Exploring a minibinder against a HutD family protein

The target is a HutD family protein from Micrococcaceae, possibly just one domain of it. The site is the strand at its N terminus, together with a short helix and neighboring strands and loops. All structures and binding outcomes here are computed rather than measured.

Target sequence: MRLLLRANAHRVEPSGETEIAASPDTHGRERWQWDVRLAPDTREPLTRPAPDEALGASGELKLSDGGVLQVMVRSSPHAAVPSVEIHQVGARSELKRQPQEIMVLLSGGPGLLVEGRHQLGRLDALILEGDDPFSVPLEAEGADSTPLAVIRLKGRTALGWVP

The starting minibinder, 80 residues long: SRDLRLAILDAAASFSDIEIEFSRLEDGSFEIRIAEEDLERLLRESEPAREAYRRILENARLVRREVDENGIATLVLRDN

The binder's first strand pairs with the target's, with binder I18, I20 and F22 making backbone hydrogen bonds to target R2, L4 and R6. The binder's first helix lies across target L3, R11, E19, A22 and P24. Each mutant is built on the running best, initially this design, and compared with it. Every replacement is in the binder.

In the prediction, F22→I leaves the binder no more or less sticky toward the target. Isoleucine keeps the backbone hydrogen bonds to target L4 and R6 and still touches L5, while trading target A9 for L3. Either hydrophobic side chain apparently serves in this strand, and F22 stays.

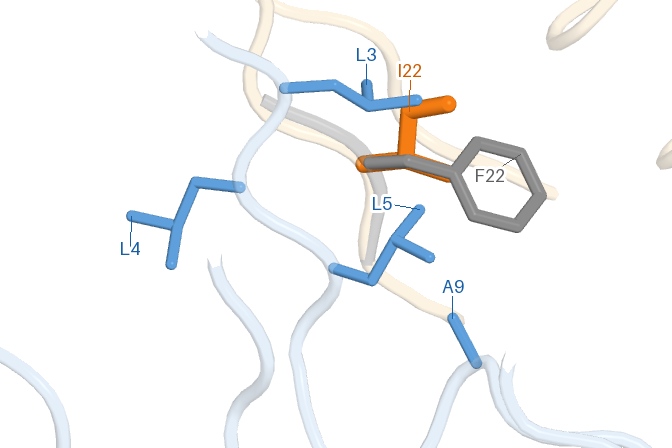
F22→I beside target L3, L4, L5 and A9, with the old side chain gray, the new one orange and the target's residues blue. In every panel, a dashed line is a polar contact in that particular model; the description keeps to bonds found in a majority of the models.

L6→Y with I8→Y, both in the first helix, seems to hurt predicted binding. Y6 keeps the leucine's contacts with target A22 and P24 and adds A21, but Y8 loses the hold on target L3. A bulky ring may fit poorly there, though either tyrosine could be responsible.

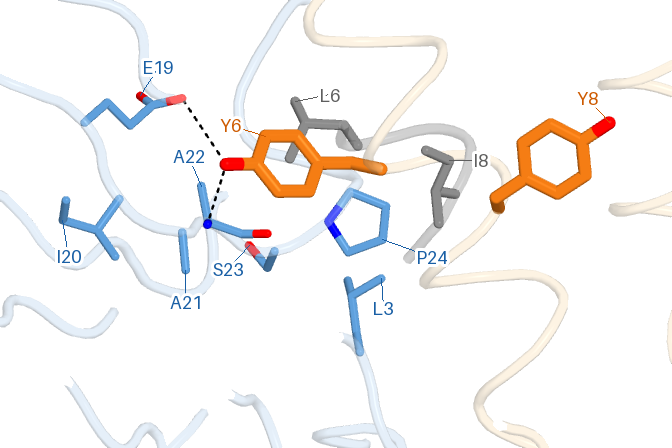
L6→Y and I8→Y with target L3 and the stretch from E19 to P24.

My read on S16→D with I18→V is a probable gain in predicted affinity. Loop position 16 and strand position 18 keep their backbone hydrogen bonds to target M1 and R2, and the loop's contact with target G130 goes. Binder R5 gains target H10, while binder L9 trades target L3 for A22 and W34. These shifts single out neither replacement, and both enter the running best.

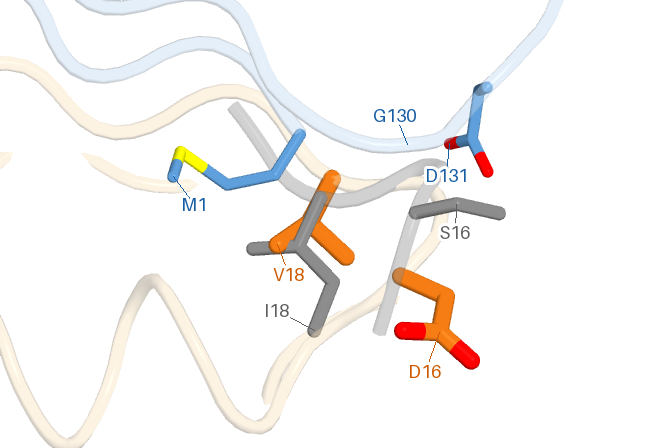
S16→D and I18→V with target M1, G130 and D131.

As modelled, S14→E with D16→S makes the binder less sticky. S14, in the first helix, only grazes target R31, and glutamate finds no lasting partner. Position 16 keeps its backbone bond to target M1. Binder L9 loses target W34, and binder E19 loses packing against target R117 while gaining a salt bridge to target R2. The cost could come from either replacement, so S14 and D16 stay.

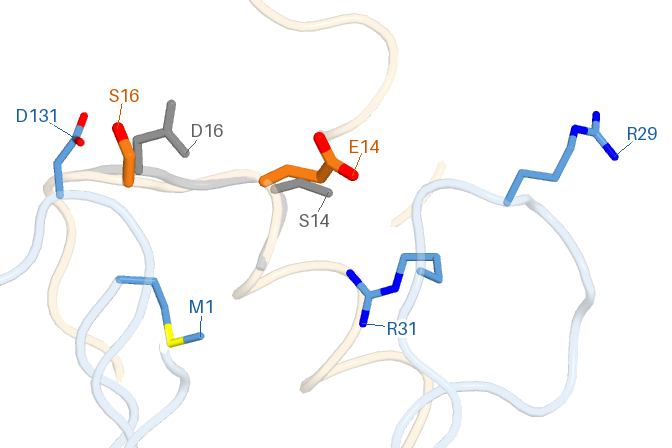
D16→S and S14→E with target M1, R29, R31 and D131.

L42→N seems to help binding in the computation. Neither side chain at this second-helix position makes steady contact with the target. Elsewhere, binder L9 regains target L3 and leaves A22, and binder R2 moves away from target R11. Separating two positive charges could help, but the contacts do not explain how this replacement acts. N42 joins D16 and V18 in the running best.

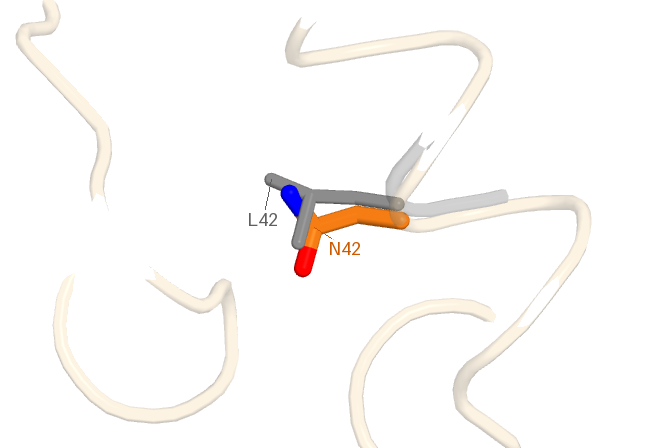
L42→N, with no target residue close enough to be drawn.

For F22→I with E47→P, I read probably no real difference in predicted affinity. I22 again keeps the strand paired and rests against target L3 and L5, while position 47, in the third helix, stays off the interface. Binder I8 and L9 lose target L3 and binder A12 loses target M1, perhaps offset by the new contacts of I22 with target L3 and L9 with target L5. Neither replacement is kept.

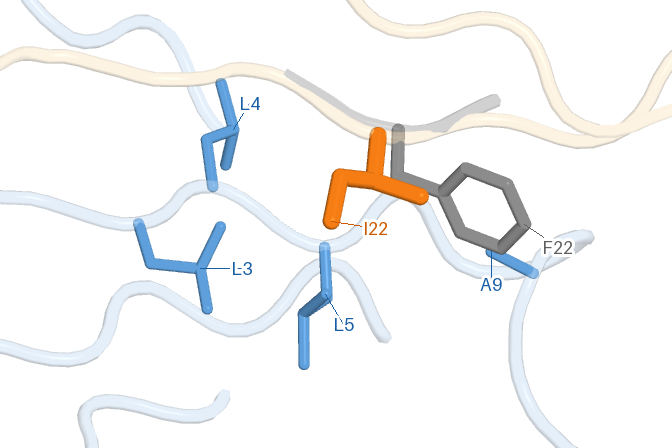
F22→I with target L3, L4, L5 and A9.

I8→M renders the modelled binder less sticky toward the target. Isoleucine sits against target L3, whereas the more flexible methionine only brushes it, and binder R2 returns to the vicinity of target R11. Looser packing is a possible contributor, though the previous mutant loses this contact without a net cost. I8 stays.

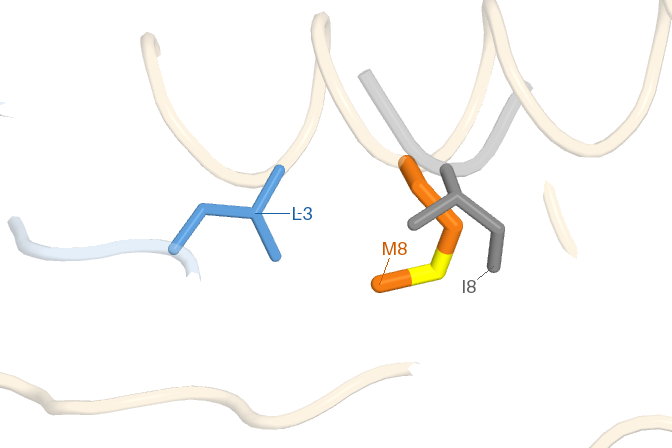
I8→M beside target L3.

A60→S seems not to matter for predicted binding. The added hydroxyl is on the third strand, where neither residue engages the target. Binder R2 approaches target R11 here too, so that meeting of like charges is not reliably costly. The running best is unchanged.

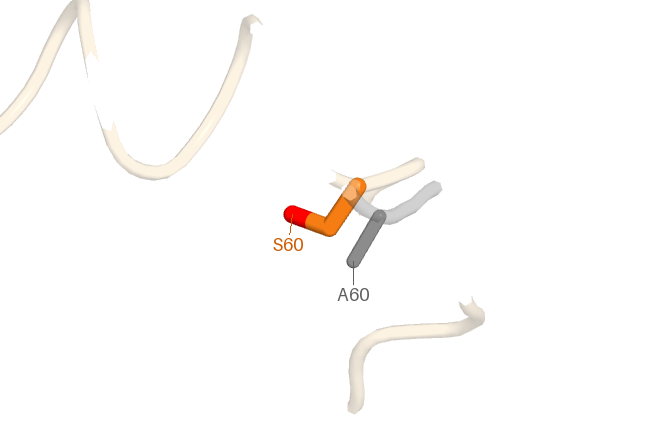
A60→S, with no target residue near enough to be drawn.

My read on A12→G is probably no real change in computed affinity. Alanine's methyl group nestles against target M1 and L3, while glycine only skims target M1, E129 and L159. Its helix neighbor, binder A13, picks up target L159, which may compensate. A12 is retained.

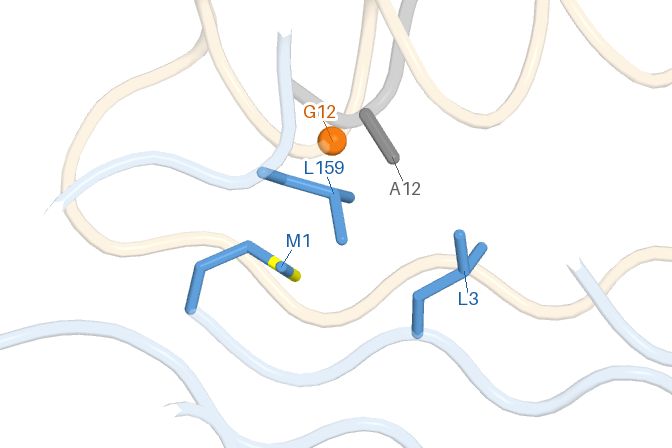
A12→G with target M1, L3 and L159.

With L9→M, the binder is predicted to be about as sticky as before. Leucine touches target L3 and A21, and methionine keeps L3 while reaching W34 and I127 in place of A21. This hydrophobic patch under the first helix appears to accept either side chain, and L9 stays.

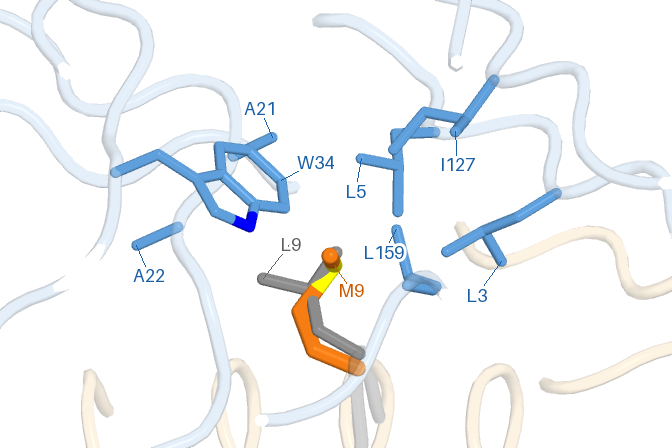
L9→M among target L3, L5, A21, A22, W34, I127 and L159.

L9→V with R24→Y seems to hurt predicted binding badly. The shorter valine hardly reaches target L3 and A22, and binder I8 loses L3 too. In the first strand, Y24 keeps arginine's backbone hydrogen bond to target N8 and its contacts with N8 and A9. That points toward valine, which also suits helices less well, but the loss of arginine's charge cannot be excluded. Both are dropped.

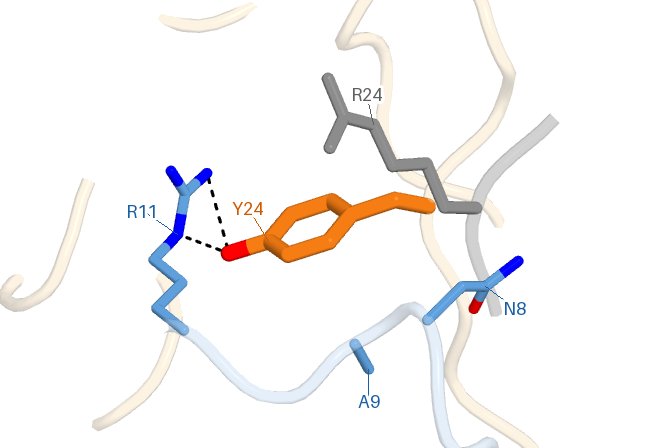
R24→Y with target N8, A9 and R11.

I read I8→M with D10→S as probably making no real difference to modelled affinity. M8 again has only a glancing contact with target L3, serine touches target P24 as aspartate does, and binder L9 adds target A22. Since I8→M alone fares worse, serine may be offsetting it, though the contacts do not show how. The pair is not carried forward.

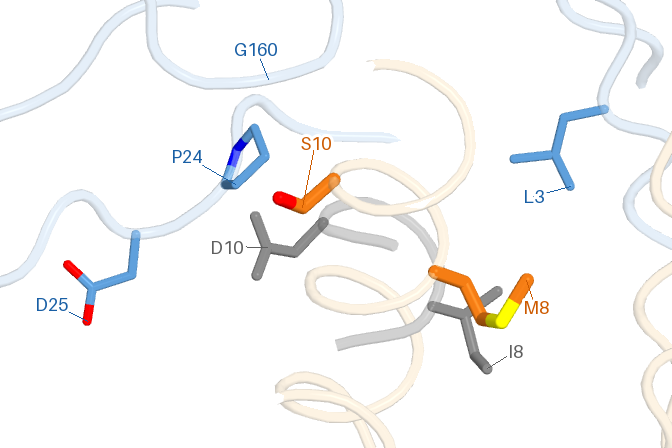
D10→S and I8→M with target L3, P24, D25 and G160.

In the model, E51→R leaves the binder neither more nor less sticky. The replacement reverses a charge on the third helix, but neither side chain has a steady partner on the target, which probably explains the indifference. E51 stays.

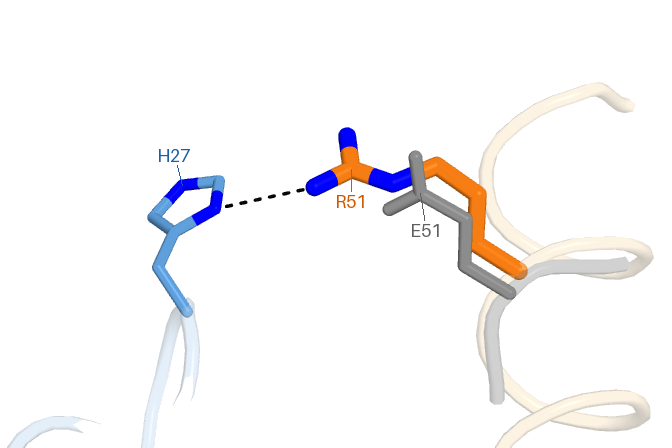
E51→R with target H27.

E19→G with F30→R seems to do great harm to predicted binding. Binder E19 forms a salt bridge with target R117 and lies against target R2 and H118. Glycine keeps only a faint touch on R2 and is generally a poor strand former. On the second strand, F30 rests on target A9, a contact arginine fails to keep. Either loss could matter, and the mutant is set aside.

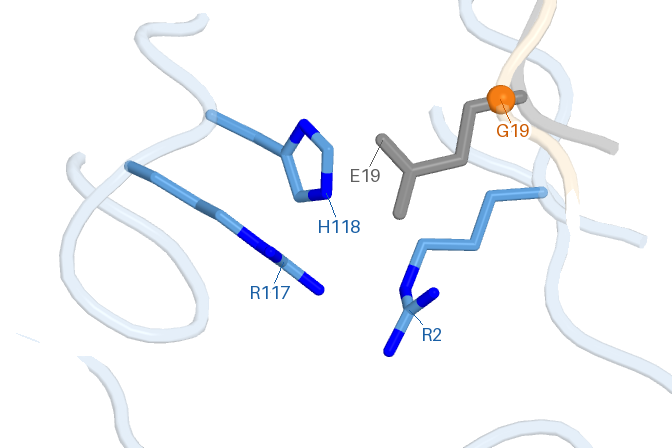
E19→G with target R2, R117 and H118.

My read on R5→Q with E21→L is probably a large loss in predicted affinity. In the first helix, Q5 keeps the hydrogen bond to the backbone of target A9 and the contact with R11, but loses H10. In the first strand, L21 still touches target L4 and R6 but cannot form glutamate's salt bridge to R6. That missing charge pair is a plausible cause, though it is not isolated here. Neither replacement is kept.

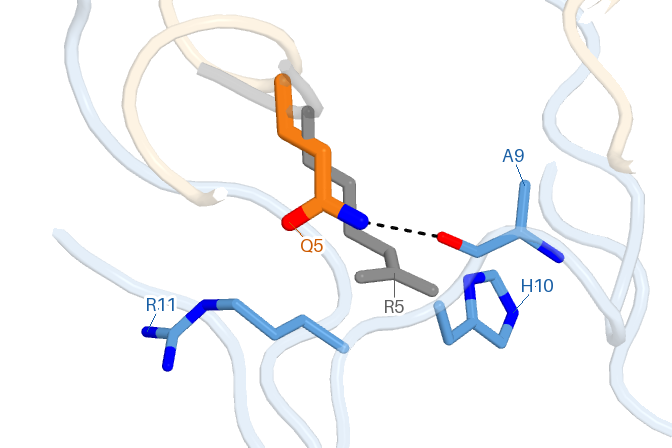
R5→Q with target A9, H10 and R11.

R5→L with I8→V leaves the binder's computed stickiness about the same. Leucine gives up arginine's hydrogen bond to target A9 and its contacts with H10 and R11, and only grazes target L5, E19 and I20. Valine scarcely reaches target L3. The contacts do not explain why these losses are tolerated, and the running best stands.

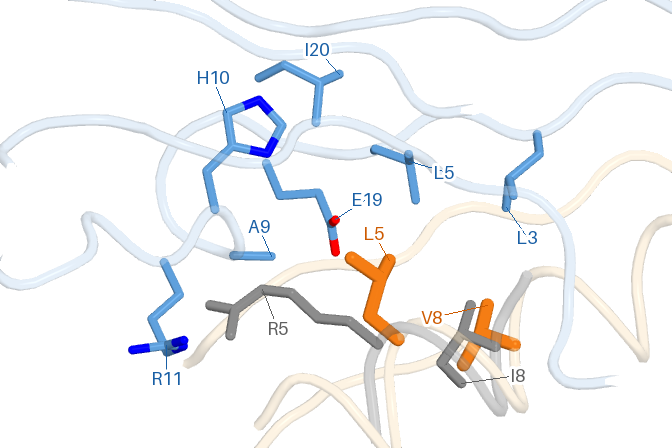
R5→L and I8→V with target L3, L5, A9, H10, R11, E19 and I20.

R5→L alone seems not to matter for predicted binding. The same contacts with target A9, H10 and R11 disappear, so arginine looks dispensable, although it stays in the design. This suggests that I8→V is roughly neutral alongside it, and adds suspicion to E21→L in the earlier pair, with the caveat that glutamine and leucine need not behave alike at position 5.

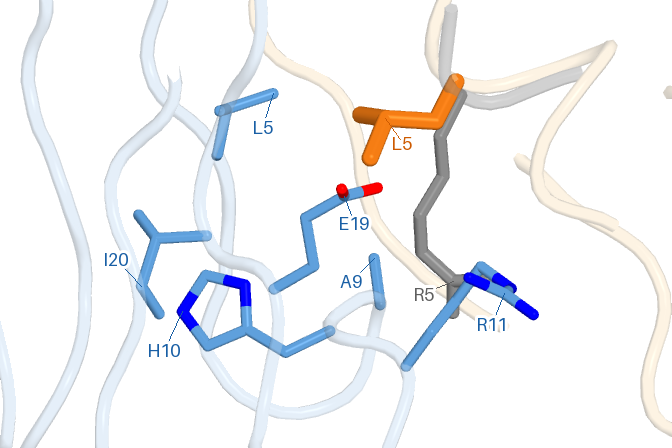
R5→L with target L5, A9, H10, R11, E19 and I20.

The best design overall carries S16→D, I18→V and L42→N. It is predicted to bind far better than the start, and its interface is modelled with confidence.

Final sequence: SRDLRLAILDAAASFDDVEIEFSRLEDGSFEIRIAEEDLERNLRESEPAREAYRRILENARLVRREVDENGIATLVLRDN

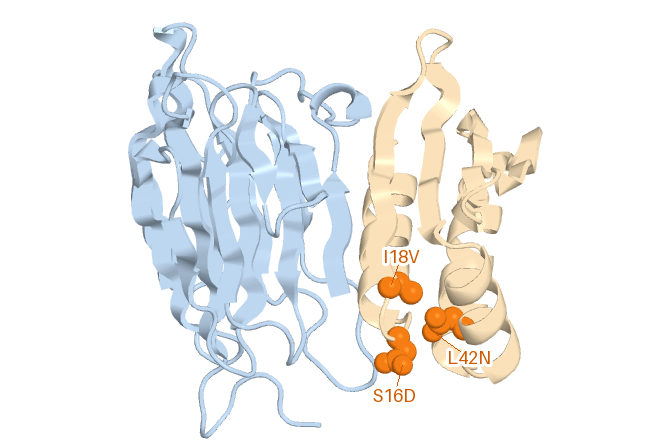
The whole final complex, with the target pale blue, the binder pale orange and the side chains of binder D16, V18 and N42 as orange spheres.

Against this target, the predictions favor a binder strand that pairs with the target's first strand, using the backbone at positions 18, 20 and 22 to bond with target R2, L4 and R6. They favor keeping glutamates at binder 19 and 21, opposite target R117 and R6, and hydrophobic side chains nearby: isoleucine at 20, phenylalanine or isoleucine at 22, and phenylalanine at 30. D16 with V18, and N42 away from the interface, are also preferred, for reasons the contacts leave unclear.

On the binder's first helix, the predictions favor nonpolar side chains over target L3. Leucine or methionine serves at 9, and isoleucine is the safest choice at 8, where valine is tolerated alongside R5→L and methionine costs predicted affinity on its own. Positions 5, 10 and 12 appear more forgiving. The combinations most strongly disfavored are those that remove a strand glutamate, E19→G with F30→R and R5→Q with E21→L, along with L9→V with R24→Y. Paired tyrosines at 6 and 8, and S14→E with D16→S, are also predicted to be worth avoiding.